A nanobody against a phage head-to-tail stopper

The starting design was a 121-residue nanobody, modelled with its CDR2 and CDR3 against a loop-rich face of the head-to-tail stopper from an unclassified member of the Dolichocephalovirinae.

Target sequence: MRAILRRAIRQAFLALGDIPVKATYKVKTSDSVYDPETGTSSTPSQLIDLPLVAFTRFTVKEMDRDPKIAAKDVKVLFPMEDLGREPSEDDTVIDNKGREWEIVRVLGEPSEQLGMLQCRLS

Starting nanobody: QVQLVESGGGLVQAGGSLRLSCAASGFTLSKTSTYWYRQAPGKEREWVAAIYKGGGGTRYADSVKGRFTISRDNAKNTVYLQMNSLKPEDTAVYYCNVDAKNDYGPRVSYWGQGTQVTVSA

Co-folded model of the target and the binder:
């Protein structure tokens, strides 16, 4: 069942032609890395390539039902199998123009095969 | 510790105006989205207005569009709700709400104690 659904979702994205774009999912880790040369700490990031990502608008009906969706928020859609991990509100999406989008919420859907995120420009 | 304190409620005649304040301590309101909700007796709490962090702007419930304005004063760490052209159906306890999330913790919803607004016919 899930394998059939994964193939159907991928075929749907491929059928959209030029609408999906490549994007990068930036995983934020909790561990700080101390740099003794500079005396500073940083939190390292992992980058995951997402080959098929759709950036869409929330509908007026969706926004009317949910006051936590800002007008300029976007819905980011992708085949979940391309991520290889659970998405997190701590993470970031980098679009094909290099803009960084904060993940405001991870949106659920019953199949769990379609990644759905509420994102806001940083 | 995080605290939200609403003020500015009271009794006003229909057509009048009130300005509600939500003063925050323990965090910075400009770095988070702030919401106003209201609850009339016997009814479910309903959303009224939002001011979003960053470039997210503002939004209003249809029942208050054109009459209410949400704003933020960063120097006072306070969010306001200017309520004009008040109607008896605006009578409710008004609550401010902030959803705050640290980098790795759960999102936590903070609420003030509420301020009563009563609009007489």

Residues are numbered sequentially along each chain, not by an antibody scheme. The binder's Y35, W47, Y52 and R59 gathered around the target loop from P67 to A70. Its D99, D103, K53, K101 and R107 formed salt bridges with target K68, K28, E102, D90 and E89, respectively. Every structure here, and every gain, loss or tie in binding, was computed rather than measured. Each candidate was made from, and compared with, the best design so far, called the parent sequence.

The first candidate carried G56→I in CDR2, where the glycine only grazed target A70. It was predicted to bind far more weakly, and no reliable complex emerged. A branched side chain may have lacked room, or the loop may have needed glycine's backbone freedom.

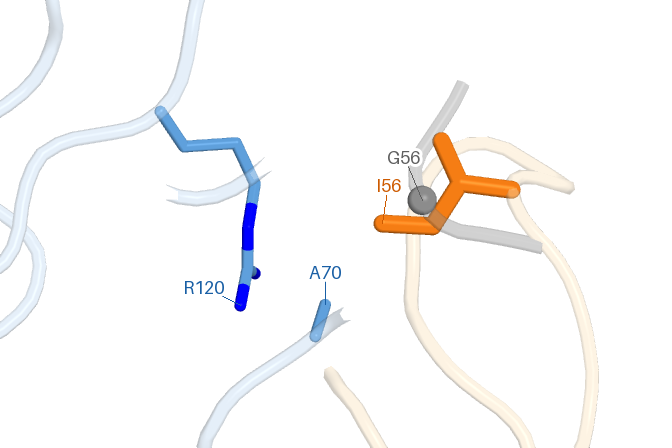
G56→I near target A70 and R120, with the old side chain in gray, the new one in orange and target residues in blue. These views use one predicted model apiece and draw its polar contacts as dashes; some don't hold up in repeat predictions, and the text doesn't count them.

Next came Y52→W. This CDR2 tyrosine hydrogen-bonded to the backbone of target P67 and I69 and lay against K68, I69 and A70. Predicted binding was much weaker, with no dependable placement of the nanobody. Tryptophan is larger and lacks the hydroxyl, so it probably could not reproduce that fit.

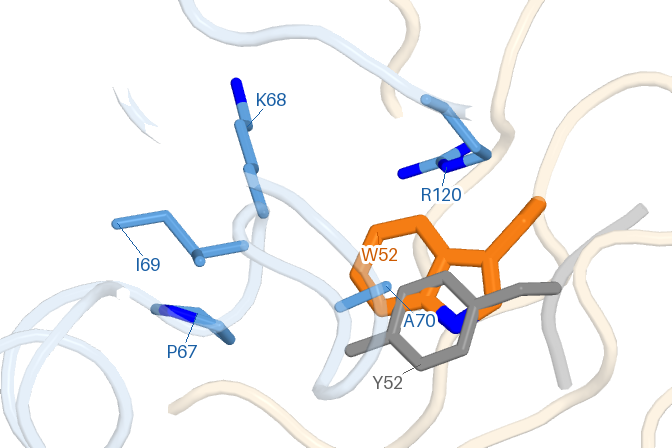
Y52→W beside target P67 to A70 and R120.

The third candidate combined L29→I + G55→N. The CDR1 leucine had no lasting target contact, and the CDR2 glycine just brushed target K72. The pair was predicted to bind more tightly and became the parent sequence. I29 stayed off the interface, N55 lightly met target K72, L121 and S122, and the backbone of binder Y104 gained a hydrogen bond to target D90. Neither mutation was tried alone, so the credit could not be divided.

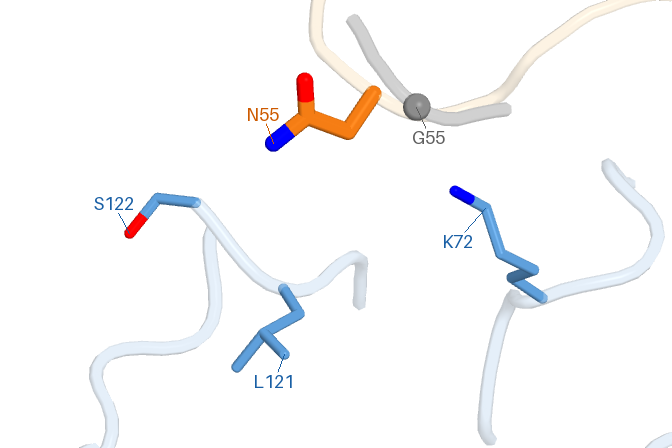
G55→N near target K72, L121 and S122.

In that background, Y52→D replaced the ring that held the target's P67 to A70 loop and now also touched R120. This candidate was expected to bind more weakly. The aspartate scarcely reached A70, and the nanobody shifted: its R59 left target M63 and I69 for the backbone of P67, and its N97 hydrogen-bonded to K68. A short, charged side chain apparently could not supply the ring's packing.

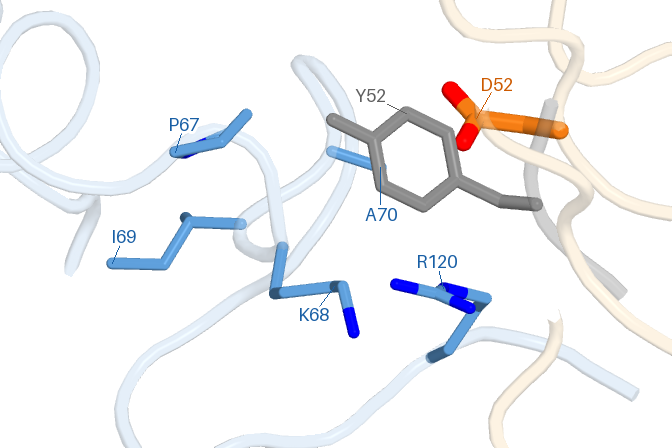
Y52→D beside target P67 to A70 and R120.

Y104→E + R107→Y changed CDR3. Y104 had hydrogen-bonded to the target backbone from K28 to S30, rested on S30 and reached D90 through its own backbone, while R107 paired with target E89. Modelled binding weakened sharply, and the complex could not be placed with confidence. Adding an acid and removing a base near E89 and D90 may have been unfavorable, though either mutation could have been responsible.

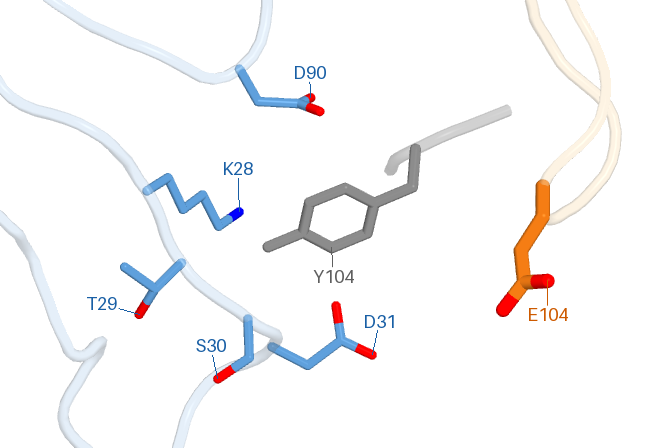
Y104→E, laid onto the earlier design's pose, near target K28 to D31 and D90.

K101→Q removed the charge from a CDR3 lysine that leaned on target E89 and formed a salt bridge with D90. Predicted binding was about the same, and the parent sequence stayed. The glutamine made no persistent contact, binder D103 lost its bridge to target K28, and Y104 lost contacts with T29 and S30. These interactions seemed to add little overall, as often happens with exposed polar groups that water can also satisfy.

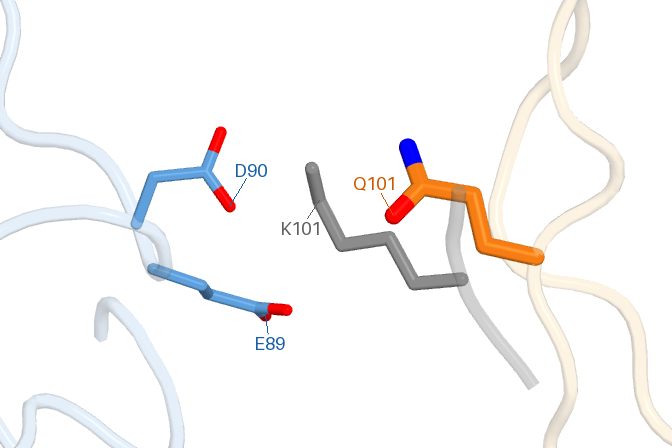
K101→Q near target E89 and D90.

G56→Y put a ring where glycine had been in faint contact with target A70 and R120. The prediction was weaker binding. The tyrosine did settle against A70, K72 and R120 and hydrogen-bond to the L121 backbone, while binder R59 and N97 gained links to target D64 and K68. But Y52 came off target K68, and the hydrogen bonds from R59 to I69 and from Y104 to D90 disappeared. The new contacts plausibly came at the expense of better ones.

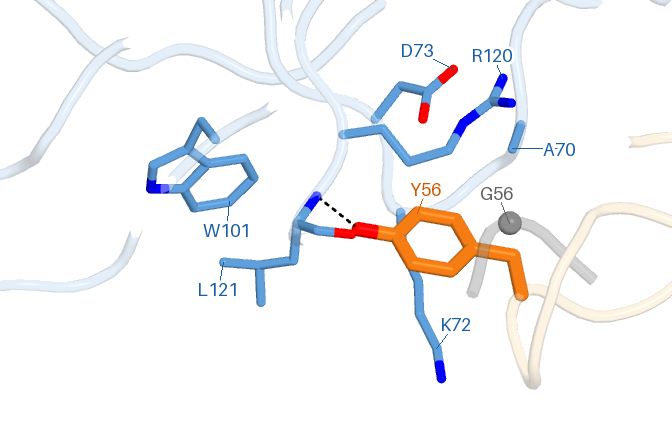
G56→Y among target A70, K72, R120 and L121.

R107→K exchanged one positive residue for another at the salt bridge with target E89. This candidate was predicted to bind more tightly, and it took over as the parent sequence. Lysine kept the bridge, while contacts from binder K101 to target E89, D103 to K28 and Y104 to T29 dropped away. The contacts did not explain the gain.

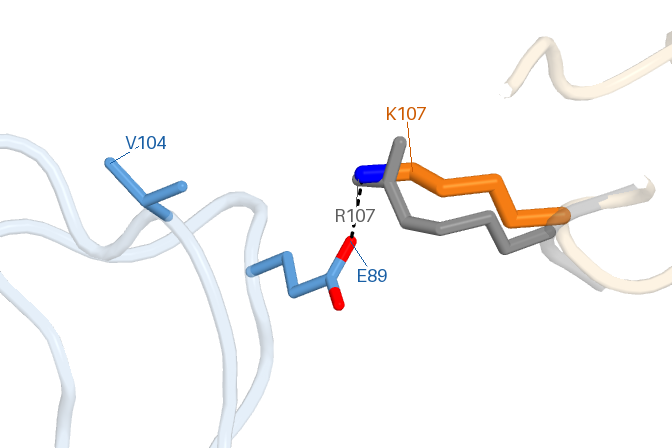
R107→K near target E89 and V104.

Y52→G removed the side chain that lay across target K68 to A70 and R120 and hydrogen-bonded to the loop's backbone. Binding was computed to be far weaker, with no trustworthy arrangement of the two proteins. Losing both ring and hydroxyl likely took away a central anchor.

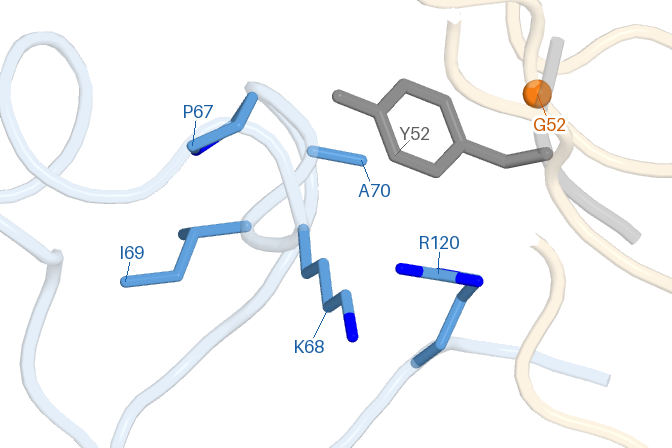
Y52→G beside target P67 to A70 and R120.

Next door, K53→F replaced a lysine that paired with target E102 and hydrogen-bonded through its backbone to R120. Tighter binding was predicted, and the mutation joined the parent sequence. The phenylalanine rested on E102, V104 and R120. Binder S33 gained a hydrogen bond to R120, and N55 closed against target L121, making a backbone-to-backbone hydrogen bond. Valine and the carbon stretches of its charged neighbors probably offered a surface better suited to a ring than to a charge.

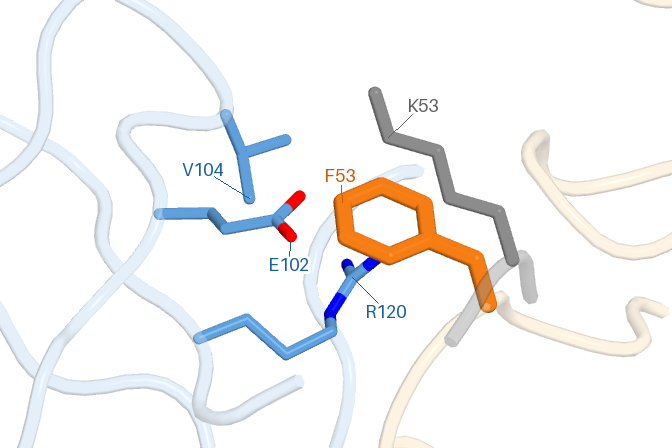
K53→F beside target E102, V104 and R120.

K101→Y returned to the lysine paired with target D90. The resulting nanobody was predicted to bind more weakly. Tyrosine made a hydrogen bond to D90 in place of the salt bridge. Since glutamine had been tolerated in an earlier parent sequence, the ring's bulk may have mattered more than the missing charge.

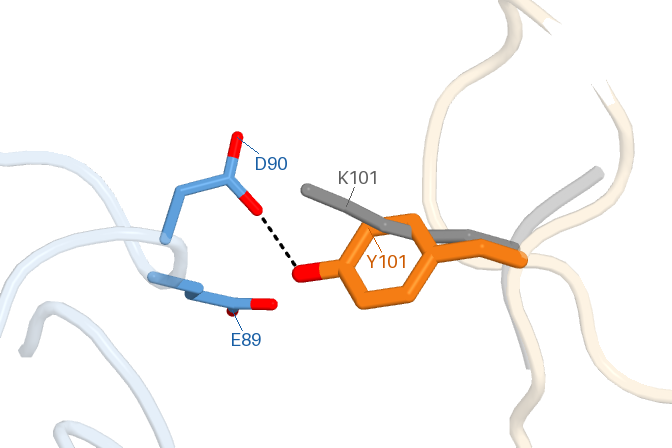
K101→Y near target E89 and D90.

Y52→I put a branched hydrocarbon in place of the tyrosine spanning the target's P67 to A70 loop and R120. It was expected to bind much more weakly, and no convincing complex formed in the model. Hydrophobic character alone seemed a poor substitute for a flat ring with a well-placed hydroxyl.

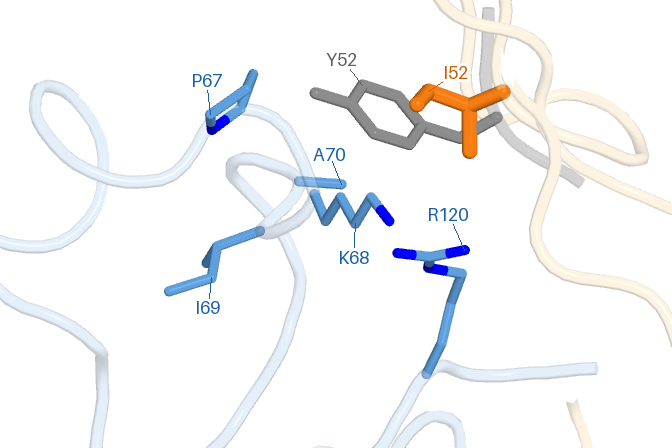
Y52→I beside target P67 to A70 and R120.

In CDR1, Y35→F took the hydroxyl from a tyrosine lying against target K68. Computed binding was essentially unchanged, so the parent sequence kept tyrosine. Phenylalanine still met K68 and also touched P67, suggesting that the ring did the work here.

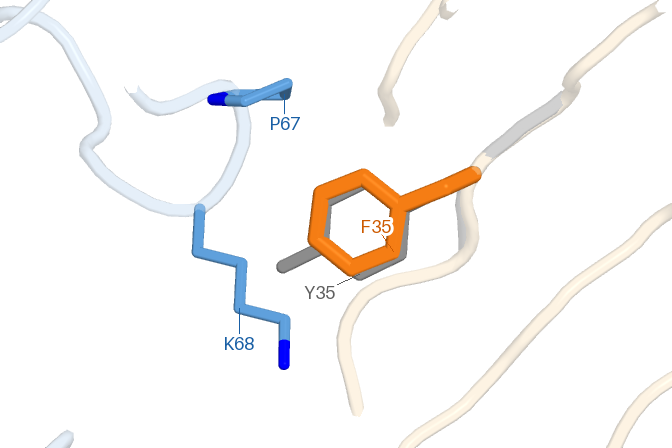
Y35→F near target P67 and K68.

Y35→L + Y52→V replaced both rings touching target K68, including the one hydrogen-bonded to P67 and I69. The pair was predicted to bind far more weakly and gave no reliable binding geometry. The other results at position 52 suggested that valine could account for this, but leucine's share remained unknown.

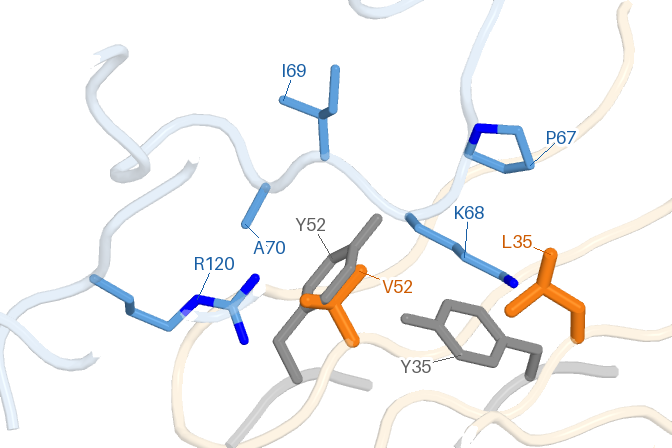
Y35→L + Y52→V around target P67 to A70 and R120.

K107→Y swapped the lysine bridging to target E89 for an aromatic residue. Predicted binding weakened. The tyrosine lay against E89 but could not pair with its charge. Together with the arginine and lysine results, this pointed to a preference for a positive side chain.

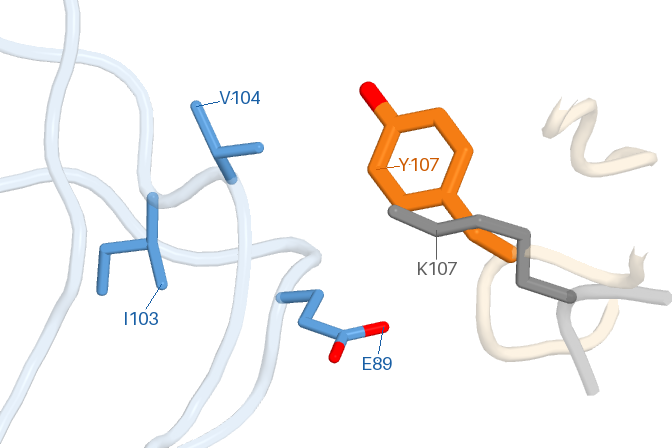
K107→Y near target E89, I103 and V104.

F53→K + G56→W restored lysine where phenylalanine covered target E102, V104 and R120, and enlarged the glycine that skimmed A70 and R120. Much weaker binding was predicted, and the nanobody's placement was uncertain. Both mutations may have contributed, since lysine had been the poorer residue at 53 and other large side chains had fared badly at 56.

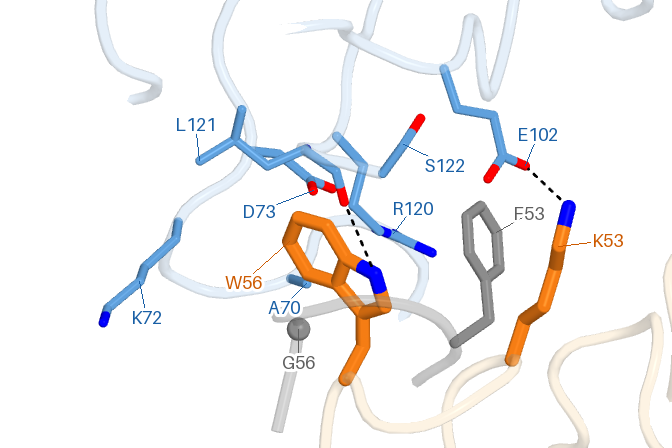
F53→K + G56→W among target A70, K72, E102, R120 and L121.

R59→K changed the CDR2 arginine that rested on target M63 and hydrogen-bonded to the backbone of M63, D66 and I69. It was predicted to bind about as tightly as the parent sequence and was not carried forward. Lysine kept those hydrogen bonds without the M63 packing, so donating to backbone carbonyls appeared to be the main job.

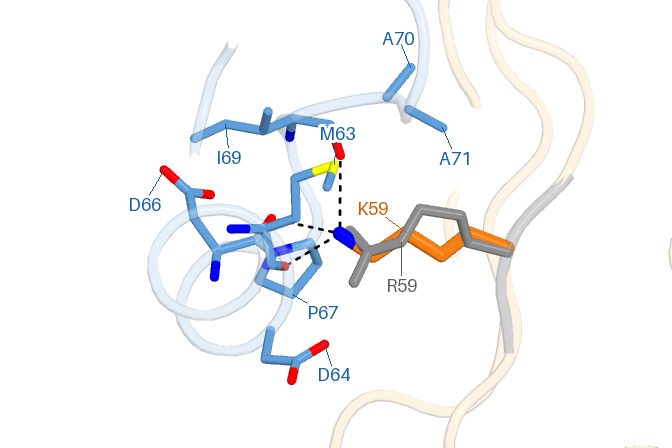
R59→K near target M63, D66 and I69.

The best design overall carried L29→I + K53→F + G55→N + R107→K. It had a confidently modelled interface and was predicted to bind far more tightly than the starting nanobody.

Final nanobody: QVQLVESGGGLVQAGGSLRLSCAASGFTISKTSTYWYRQAPGKEREWVAAIYFGNGGTRYADSVKGRFTISRDNAKNTVYLQMNSLKPEDTAVYYCNVDAKNDYGPKVSYWGQGTQVTVSA

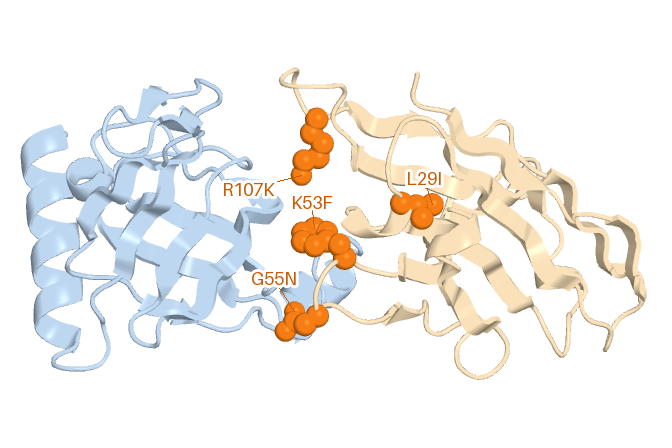
The whole final complex, with the target in pale blue, the binder in pale orange and side chains that differ from the start as orange spheres.

Against this target, the predictions favored a binder built around tyrosine at 52, with its ring on the target's K68 to A70 and R120 and hydrogen bonds to the P67 and I69 backbone. Around that anchor, tyrosine or phenylalanine served at binder position 35, and arginine or lysine at 59. Binder W47 on target P67 and D99 paired with K68 completed the hold on this loop, although neither was varied.

The predictions also favored phenylalanine at 53, over target E102, V104 and R120, and a positive residue at 107, preferably lysine, facing E89. Asparagine at 55 met the target's L121 backbone, but its benefit was never separated from that of isoleucine at 29. Position 101 accepted lysine or glutamine. The changes to avoid, by these estimates, were replacing Y52, putting a bulky residue in place of G56, and introducing tyrosine at 101 or 107 opposite the target's acidic E89 and D90.